Researcher: The target is a helix-turn-helix domain-containing protein from Flavobacteriaceae: MGATKPLPKGYPVNPSSIGDYLKQYRIAHGYTAFEISLELDVYDSTIYKWELGLTEPTPKNIIKIIEFMGYDPRIYNPLKIENYELT

The starting design is an 82-residue minibinder: ERTLKSFVPIRRETLRILEKYGIKNDKYIEEAFRIAYKAFKKPEKYDAEEVYREILRILKGRYSPEVAEGIALLIVYKALLQ

The two are predicted to dock like this:
Amino acid sequence: MGATKPLPKGYPVNPSSIGDYLKQYRIAHGYTAFEISLELDVYDSTIYKWELGLTEPTPKNIIKIIEFMGYDPRIYNPLKIENYELT
Amino acid sequence: ERTLKSFVPIRRETLRILEKYGIKNDKYIEEAFRIAYKAFKKPEKYDAEEVYREILRILKGRYSPEVAEGIALLIVYKALLQ
């Protein structure tokens, strides 16, 4: 086994909410919360609240998140920490 | 290819230029980028001059008219006209 990469600062280790999965996605792709907010047509404060677990996205916003990512991370998460070295 | 992936470098370069001239990112500039992104994604639905004027209106809430015009022109040029 070769050298392992450290996780980026703030990368969720045990994601359980859609906000956690979204945070993994944006860190892995090098986006800020503001940049994601442009795509999802919400303010970045909404992104931060989801990531902190203070609110849950509405069903409409969950659909937008899944469409943006290209997969439903609650079913299959390619960005879990066990896979991070492979990206 | 009018996607977030292609817009992000445009926004970051624009912010770098503004920082060079002493203009730090703020909520007014962020709202301007939100307006610009909507037009970037669907250029056939938006007139660049109308986008410029909407961005200018937002920025005049924070900046002098001359500075607001400069920022608005840069954002529109980078996002819609190059």

How does it sit?

Modeller: All structures and binding outcomes here are computational estimates, not measurements. On the binder's first helix, Leu4, Phe7 and Val8 cover a patch around target Tyr31 and Leu38, while Arg11 and Arg12 form salt bridges with target Glu35. On its second helix, Glu31, Arg34, Tyr37 and Lys38 make polar contacts along the target from Ser37 to Tyr43.

Researcher: Rate F7M as positive, negative or null for affinity.

Modeller: Strongly negative, by prediction. Binder Phe7 rests against target Leu38, and the mutant has no reliable pose. A flexible methionine may be a poor replacement for that broad, rigid ring.

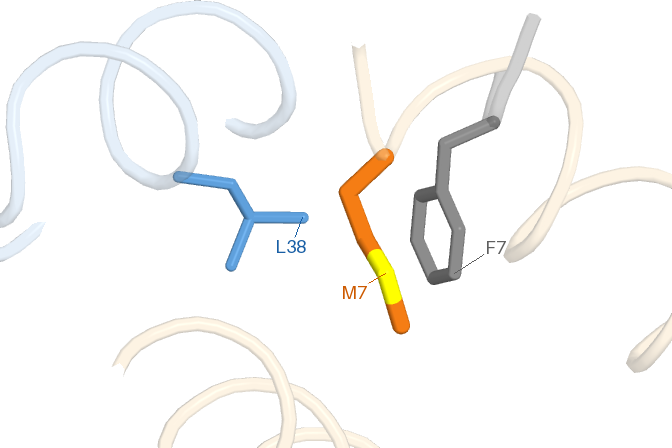
F7M beside target Leu38, with the old side chain gray, the new one orange and target residues blue. The close-ups each come from a single predicted structure, whose polar contacts are dashed; the text counts only contacts that most of the models share.

Researcher: Verdict on L4H?

Modeller: Predicted to be highly detrimental. Binder Leu4 nestles among target Tyr31, Glu35, Ile36, Leu38, Glu39 and Phe68. With histidine, no convincing complex emerges, perhaps because a polar ring suits this largely hydrophobic pocket poorly.

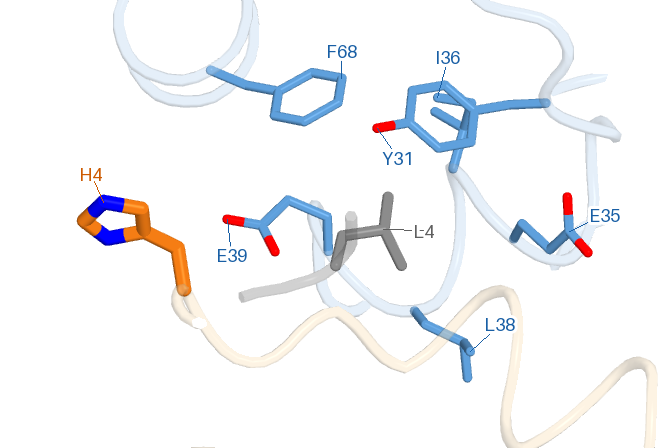
L4H overlaid on the earlier pose, among target Tyr31, Ile36, Leu38 and Phe68.

Researcher: Does binding get worse or better with L4W?

Modeller: Much worse, as modelled. The binder's placement becomes uncertain. Tryptophan is hydrophobic, but probably too bulky for the pocket that leucine fills.

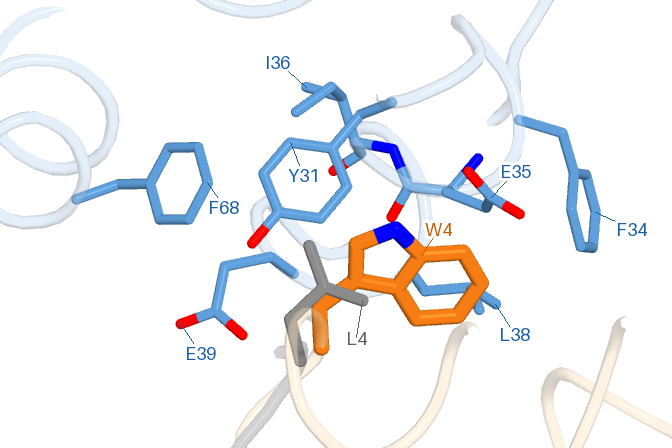
L4W overlaid on the earlier pose, near target Tyr31, Phe34, Leu38 and Phe68.

Researcher: Were the binder to carry V8A, how would it fare?

Modeller: Likely far worse than the baseline. Binder Val8 lies against target Tyr31 and Glu35, and the mutant lacks a dependable pose. Removing two methyl groups may leave a gap.

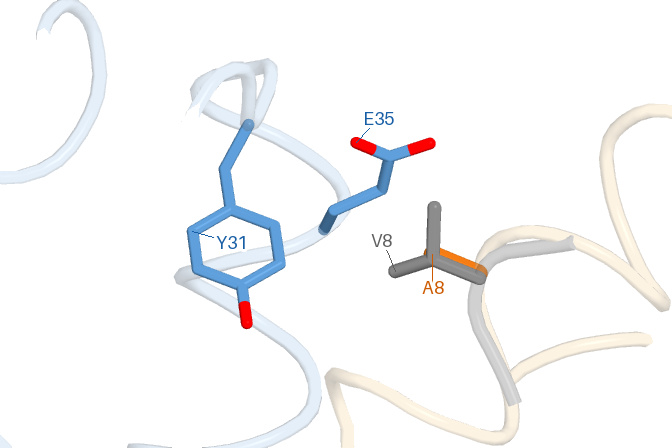
V8A overlaid on the earlier pose, beside target Tyr31 and Glu35.

Researcher: Is V8I expected to keep, gain or lose binding?

Modeller: Expected to lose a great deal, again without a trustworthy pose. Since both smaller and larger side chains do badly, the space against target Tyr31 and Glu35 seems closely matched to valine.

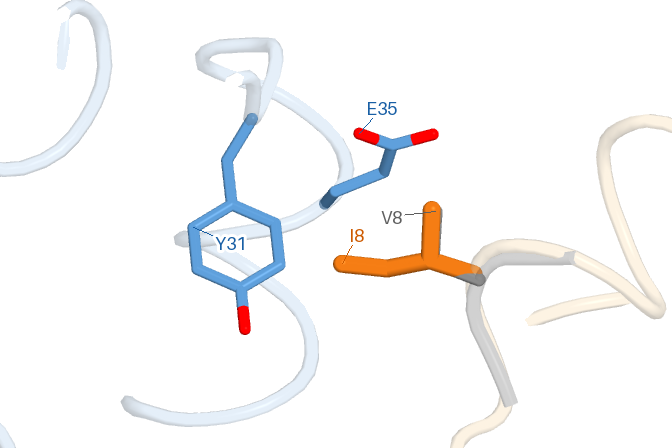
V8I overlaid on the earlier pose, beside target Tyr31 and Glu35.

Researcher: How does R34L rate for affinity?

Modeller: Strongly negative in the prediction. Binder Arg34 hydrogen-bonds to the target's Ser37 side chain and the backbone of Ser37 and Val42, while leaning on its Leu38 and Tyr43. Leucine's side chain cannot make those bonds, which may explain why the mutant has no clear placement.

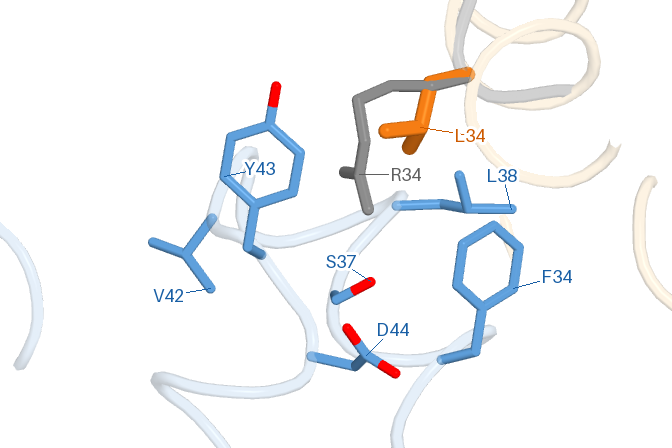
R34L overlaid on the earlier pose, near target Ser37, Leu38, Val42 and Tyr43.

Researcher: Verdict on K5A?

Modeller: Highly beneficial, by prediction, so it becomes the baseline. Lysine and alanine both only graze target Tyr31, and binder Leu4 loses its contact with target Leu38, so the contacts don't explain the gain. Alanine may steady the first helix.

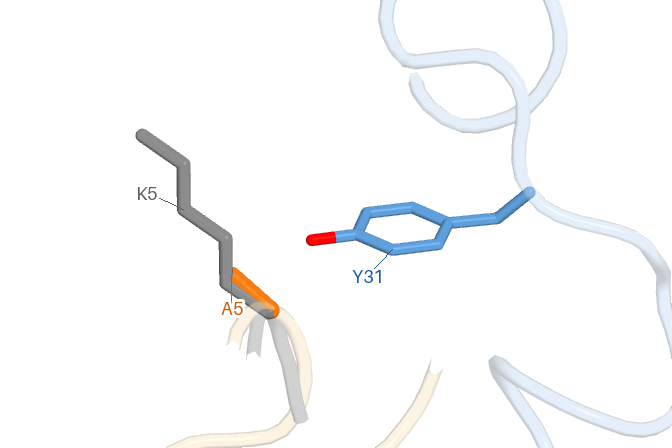
K5A beside target Tyr31.

Researcher: Is binding worse or better with Y37F?

Modeller: Much worse, as computed. Binder Tyr37 touches target Leu38 and hydrogen-bonds to target Glu39. Phenylalanine touches both but lacks the hydroxyl for that bond, and binder Glu31 also loses its hydrogen bond to target Tyr43. Either loss could contribute.

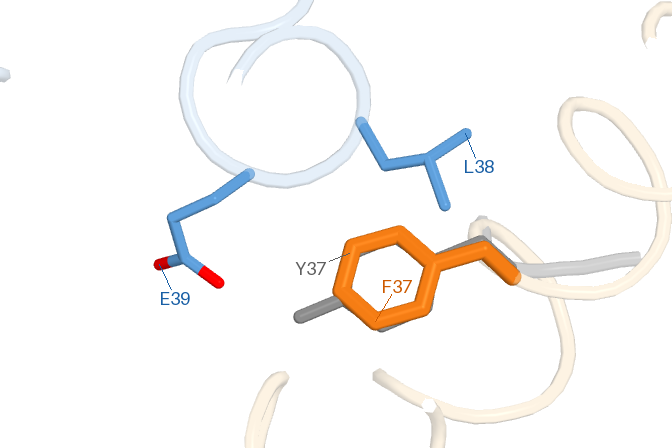
Y37F beside target Leu38 and Glu39.

Researcher: How would a binder carrying R11Y fare?

Modeller: Likely better than the baseline, and the substitution is kept alongside K5A. Binder Arg11 lies against target Phe34 and pairs with target Glu35. Tyrosine gives up the salt bridge but packs against both, suggesting that a ring's broad surface is worth more here than charge.

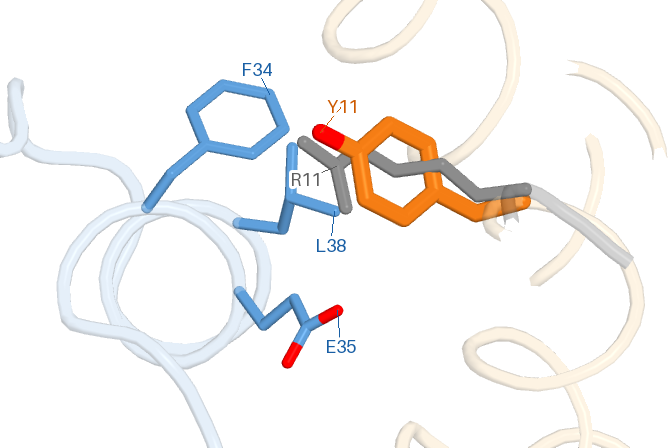
R11Y near target Phe34, Glu35 and Leu38.

Researcher: On this baseline, does Y37F keep, gain or lose binding?

Modeller: It is expected to keep it, without gain, so binder Tyr37 stays. Contact with target Leu38 persists, and packing again replaces the hydrogen bond to target Glu39, but this time nothing is lost elsewhere. The substitution's cost apparently depends on the surrounding sequence.

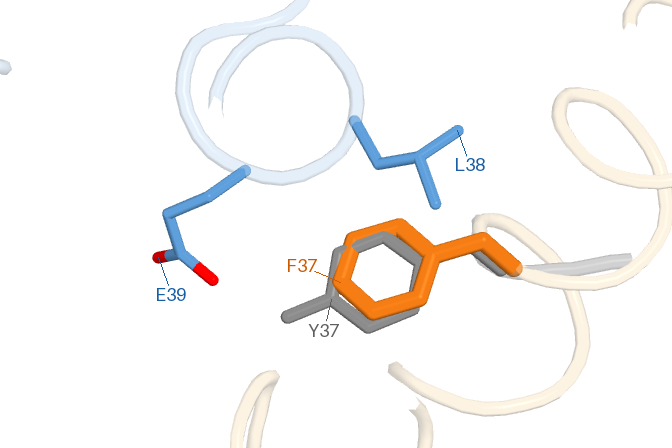
Y37F beside target Leu38 and Glu39.

Researcher: Rate E49Y for affinity.

Modeller: Null, by prediction, and it is not retained. This position is on the binder's third helix, where neither glutamate nor tyrosine consistently reaches the target.

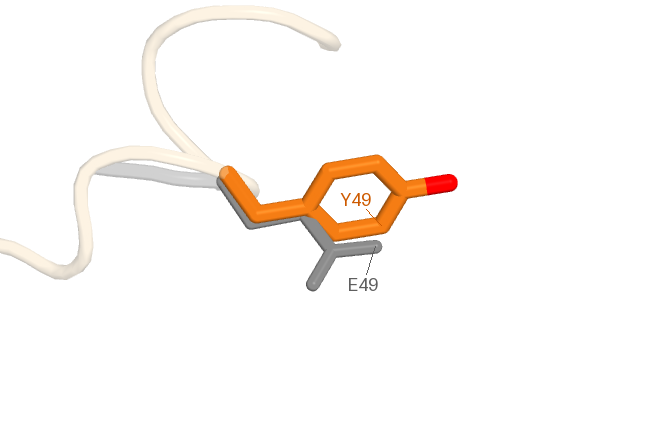
E49Y, with no target residue close enough to draw.

Researcher: Verdict on L4Y?

Modeller: Predicted to be highly detrimental. Tyrosine still touches target Tyr31, Glu35, Glu39 and Phe68 and adds a hydrogen bond to the Glu35 backbone, but loses leucine's contacts with target Ile36 and Leu38. The new bond seemingly cannot make up for a poorer hydrophobic fit.

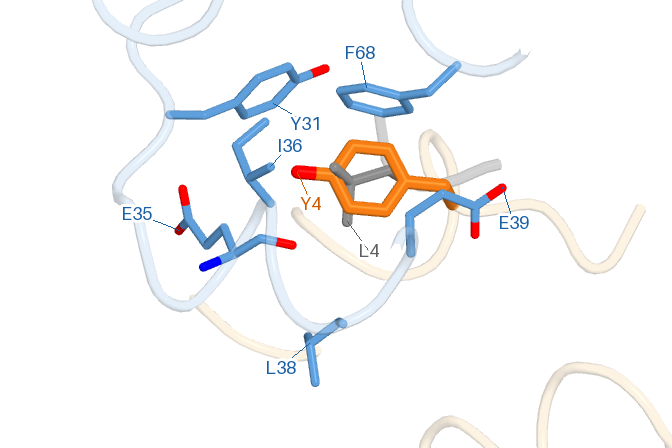
L4Y among target Tyr31, Glu35, Ile36, Leu38, Glu39 and Phe68.

Researcher: Does D26N make binding worse or better?

Modeller: Neither, as modelled, so the baseline stands. Binder Asp26 sits in a loop, and neither it nor the uncharged asparagine makes lasting contact with the target.

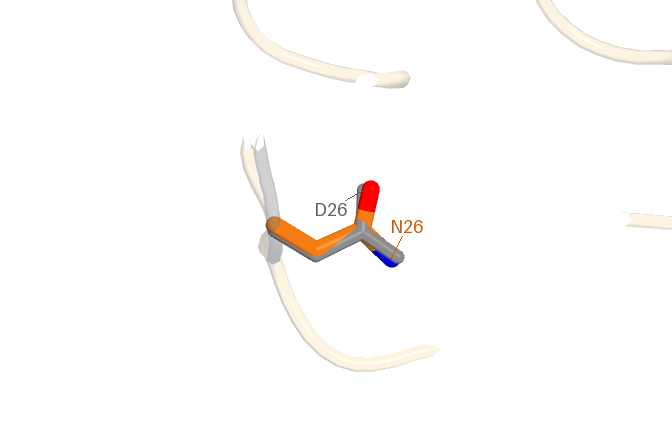
D26N, with no target residue near enough to show.

Researcher: Were the binder to carry L4N, how would it compare?

Modeller: Likely far worse than the baseline. Asparagine holds none of leucine's contacts, probably being too polar for the pocket, and the interface rearranges. Binder Phe7 and Val8 now meet target Glu39, and binder Tyr11 meets target Leu38. Meanwhile, hydrogen bonds from binder Arg34 to the target's Ser37 backbone and from binder Tyr37 to target Glu39 disappear.

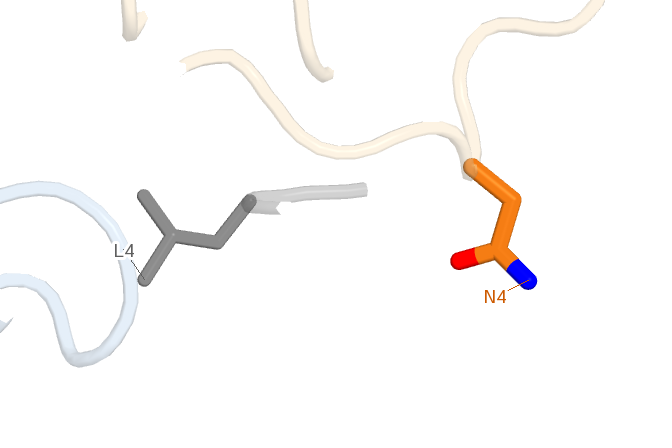
L4N, with the old binder overlaid on the new pose and no target residue close enough to draw.

Researcher: Should K38Y keep, gain or lose binding?

Modeller: It is expected to lose binding. The salt bridge from binder Lys38 to target Asp41 gives way to a hydrogen bond and packing, and binder Arg34 loses contact with target Phe34 and Tyr43. A positive charge seems the better partner for that aspartate.

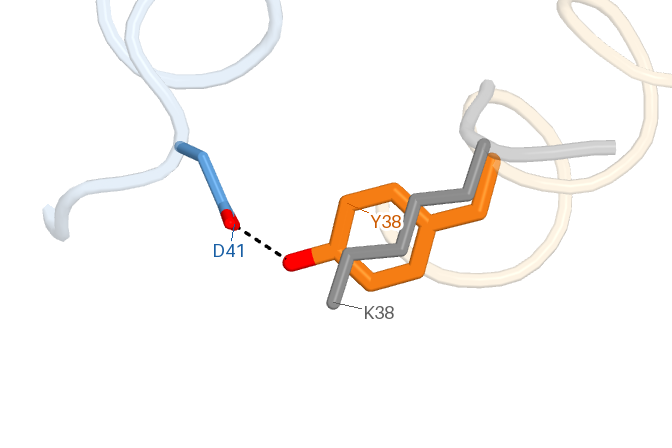
K38Y beside target Asp41.

Researcher: Rate A5V as positive, negative or null for affinity.

Modeller: Negative, by prediction. Valine, like alanine, only brushes target Tyr31, while binder Leu4 loses contact with target Glu39. Alanine favors helices more than either valine or lysine, so helix stability could account for both results here.

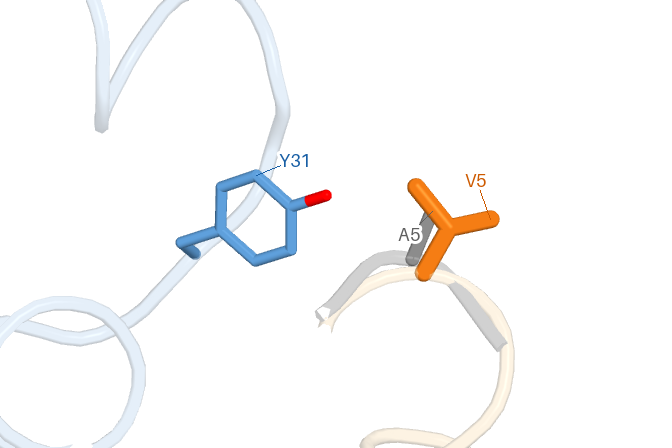
A5V beside target Tyr31.

Researcher: Which design comes out best overall?

Modeller: The one carrying K5A and R11Y, predicted to bind far better than the start: ERTLASFVPIYRETLRILEKYGIKNDKYIEEAFRIAYKAFKKPEKYDAEEVYREILRILKGRYSPEVAEGIALLIVYKALLQ

Its interface is modelled with confidence and also includes salt bridges from binder Lys27 to target Asp44 and from binder Lys41 to target Glu39.

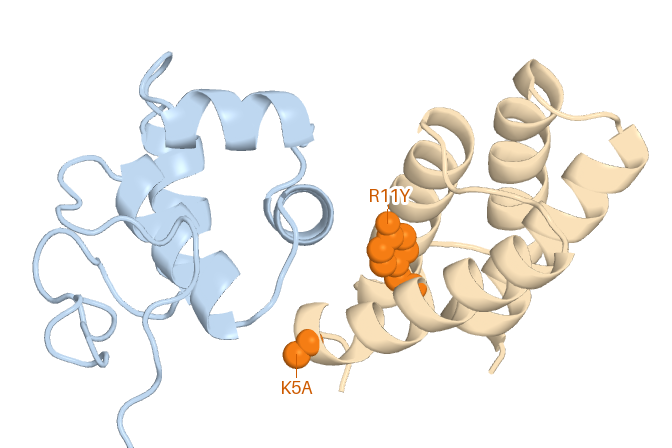
The whole final complex, with the target pale blue, the binder pale orange and the K5A and R11Y side chains as orange spheres.

Researcher: What does this target want from a binder?

Modeller: On the binder's first helix, the predictions favor closely fitted hydrophobic side chains: Leu4 in the pocket lined by target Tyr31, Ile36, Leu38 and Phe68, Phe7 against target Leu38, and Val8 against target Tyr31 and Glu35. They also favor a small, helix-forming Ala5 and an aromatic Tyr11 over target Phe34 and Glu35.

On the second helix, they favor polar partners: Arg34 for hydrogen bonds to target Ser37 and Val42, and a positive Lys38 opposite target Asp41. Tyrosine is the safer choice at binder position 37, since phenylalanine is tolerated in only one of two backgrounds.

They argue against polar or aromatic replacements for binder Leu4, resizing Val8, methionine at position 7, lysine or valine at 5, leucine at 34 and tyrosine at 38. The substitutions at binder positions 26 and 49, outside the interface, bring no predicted benefit.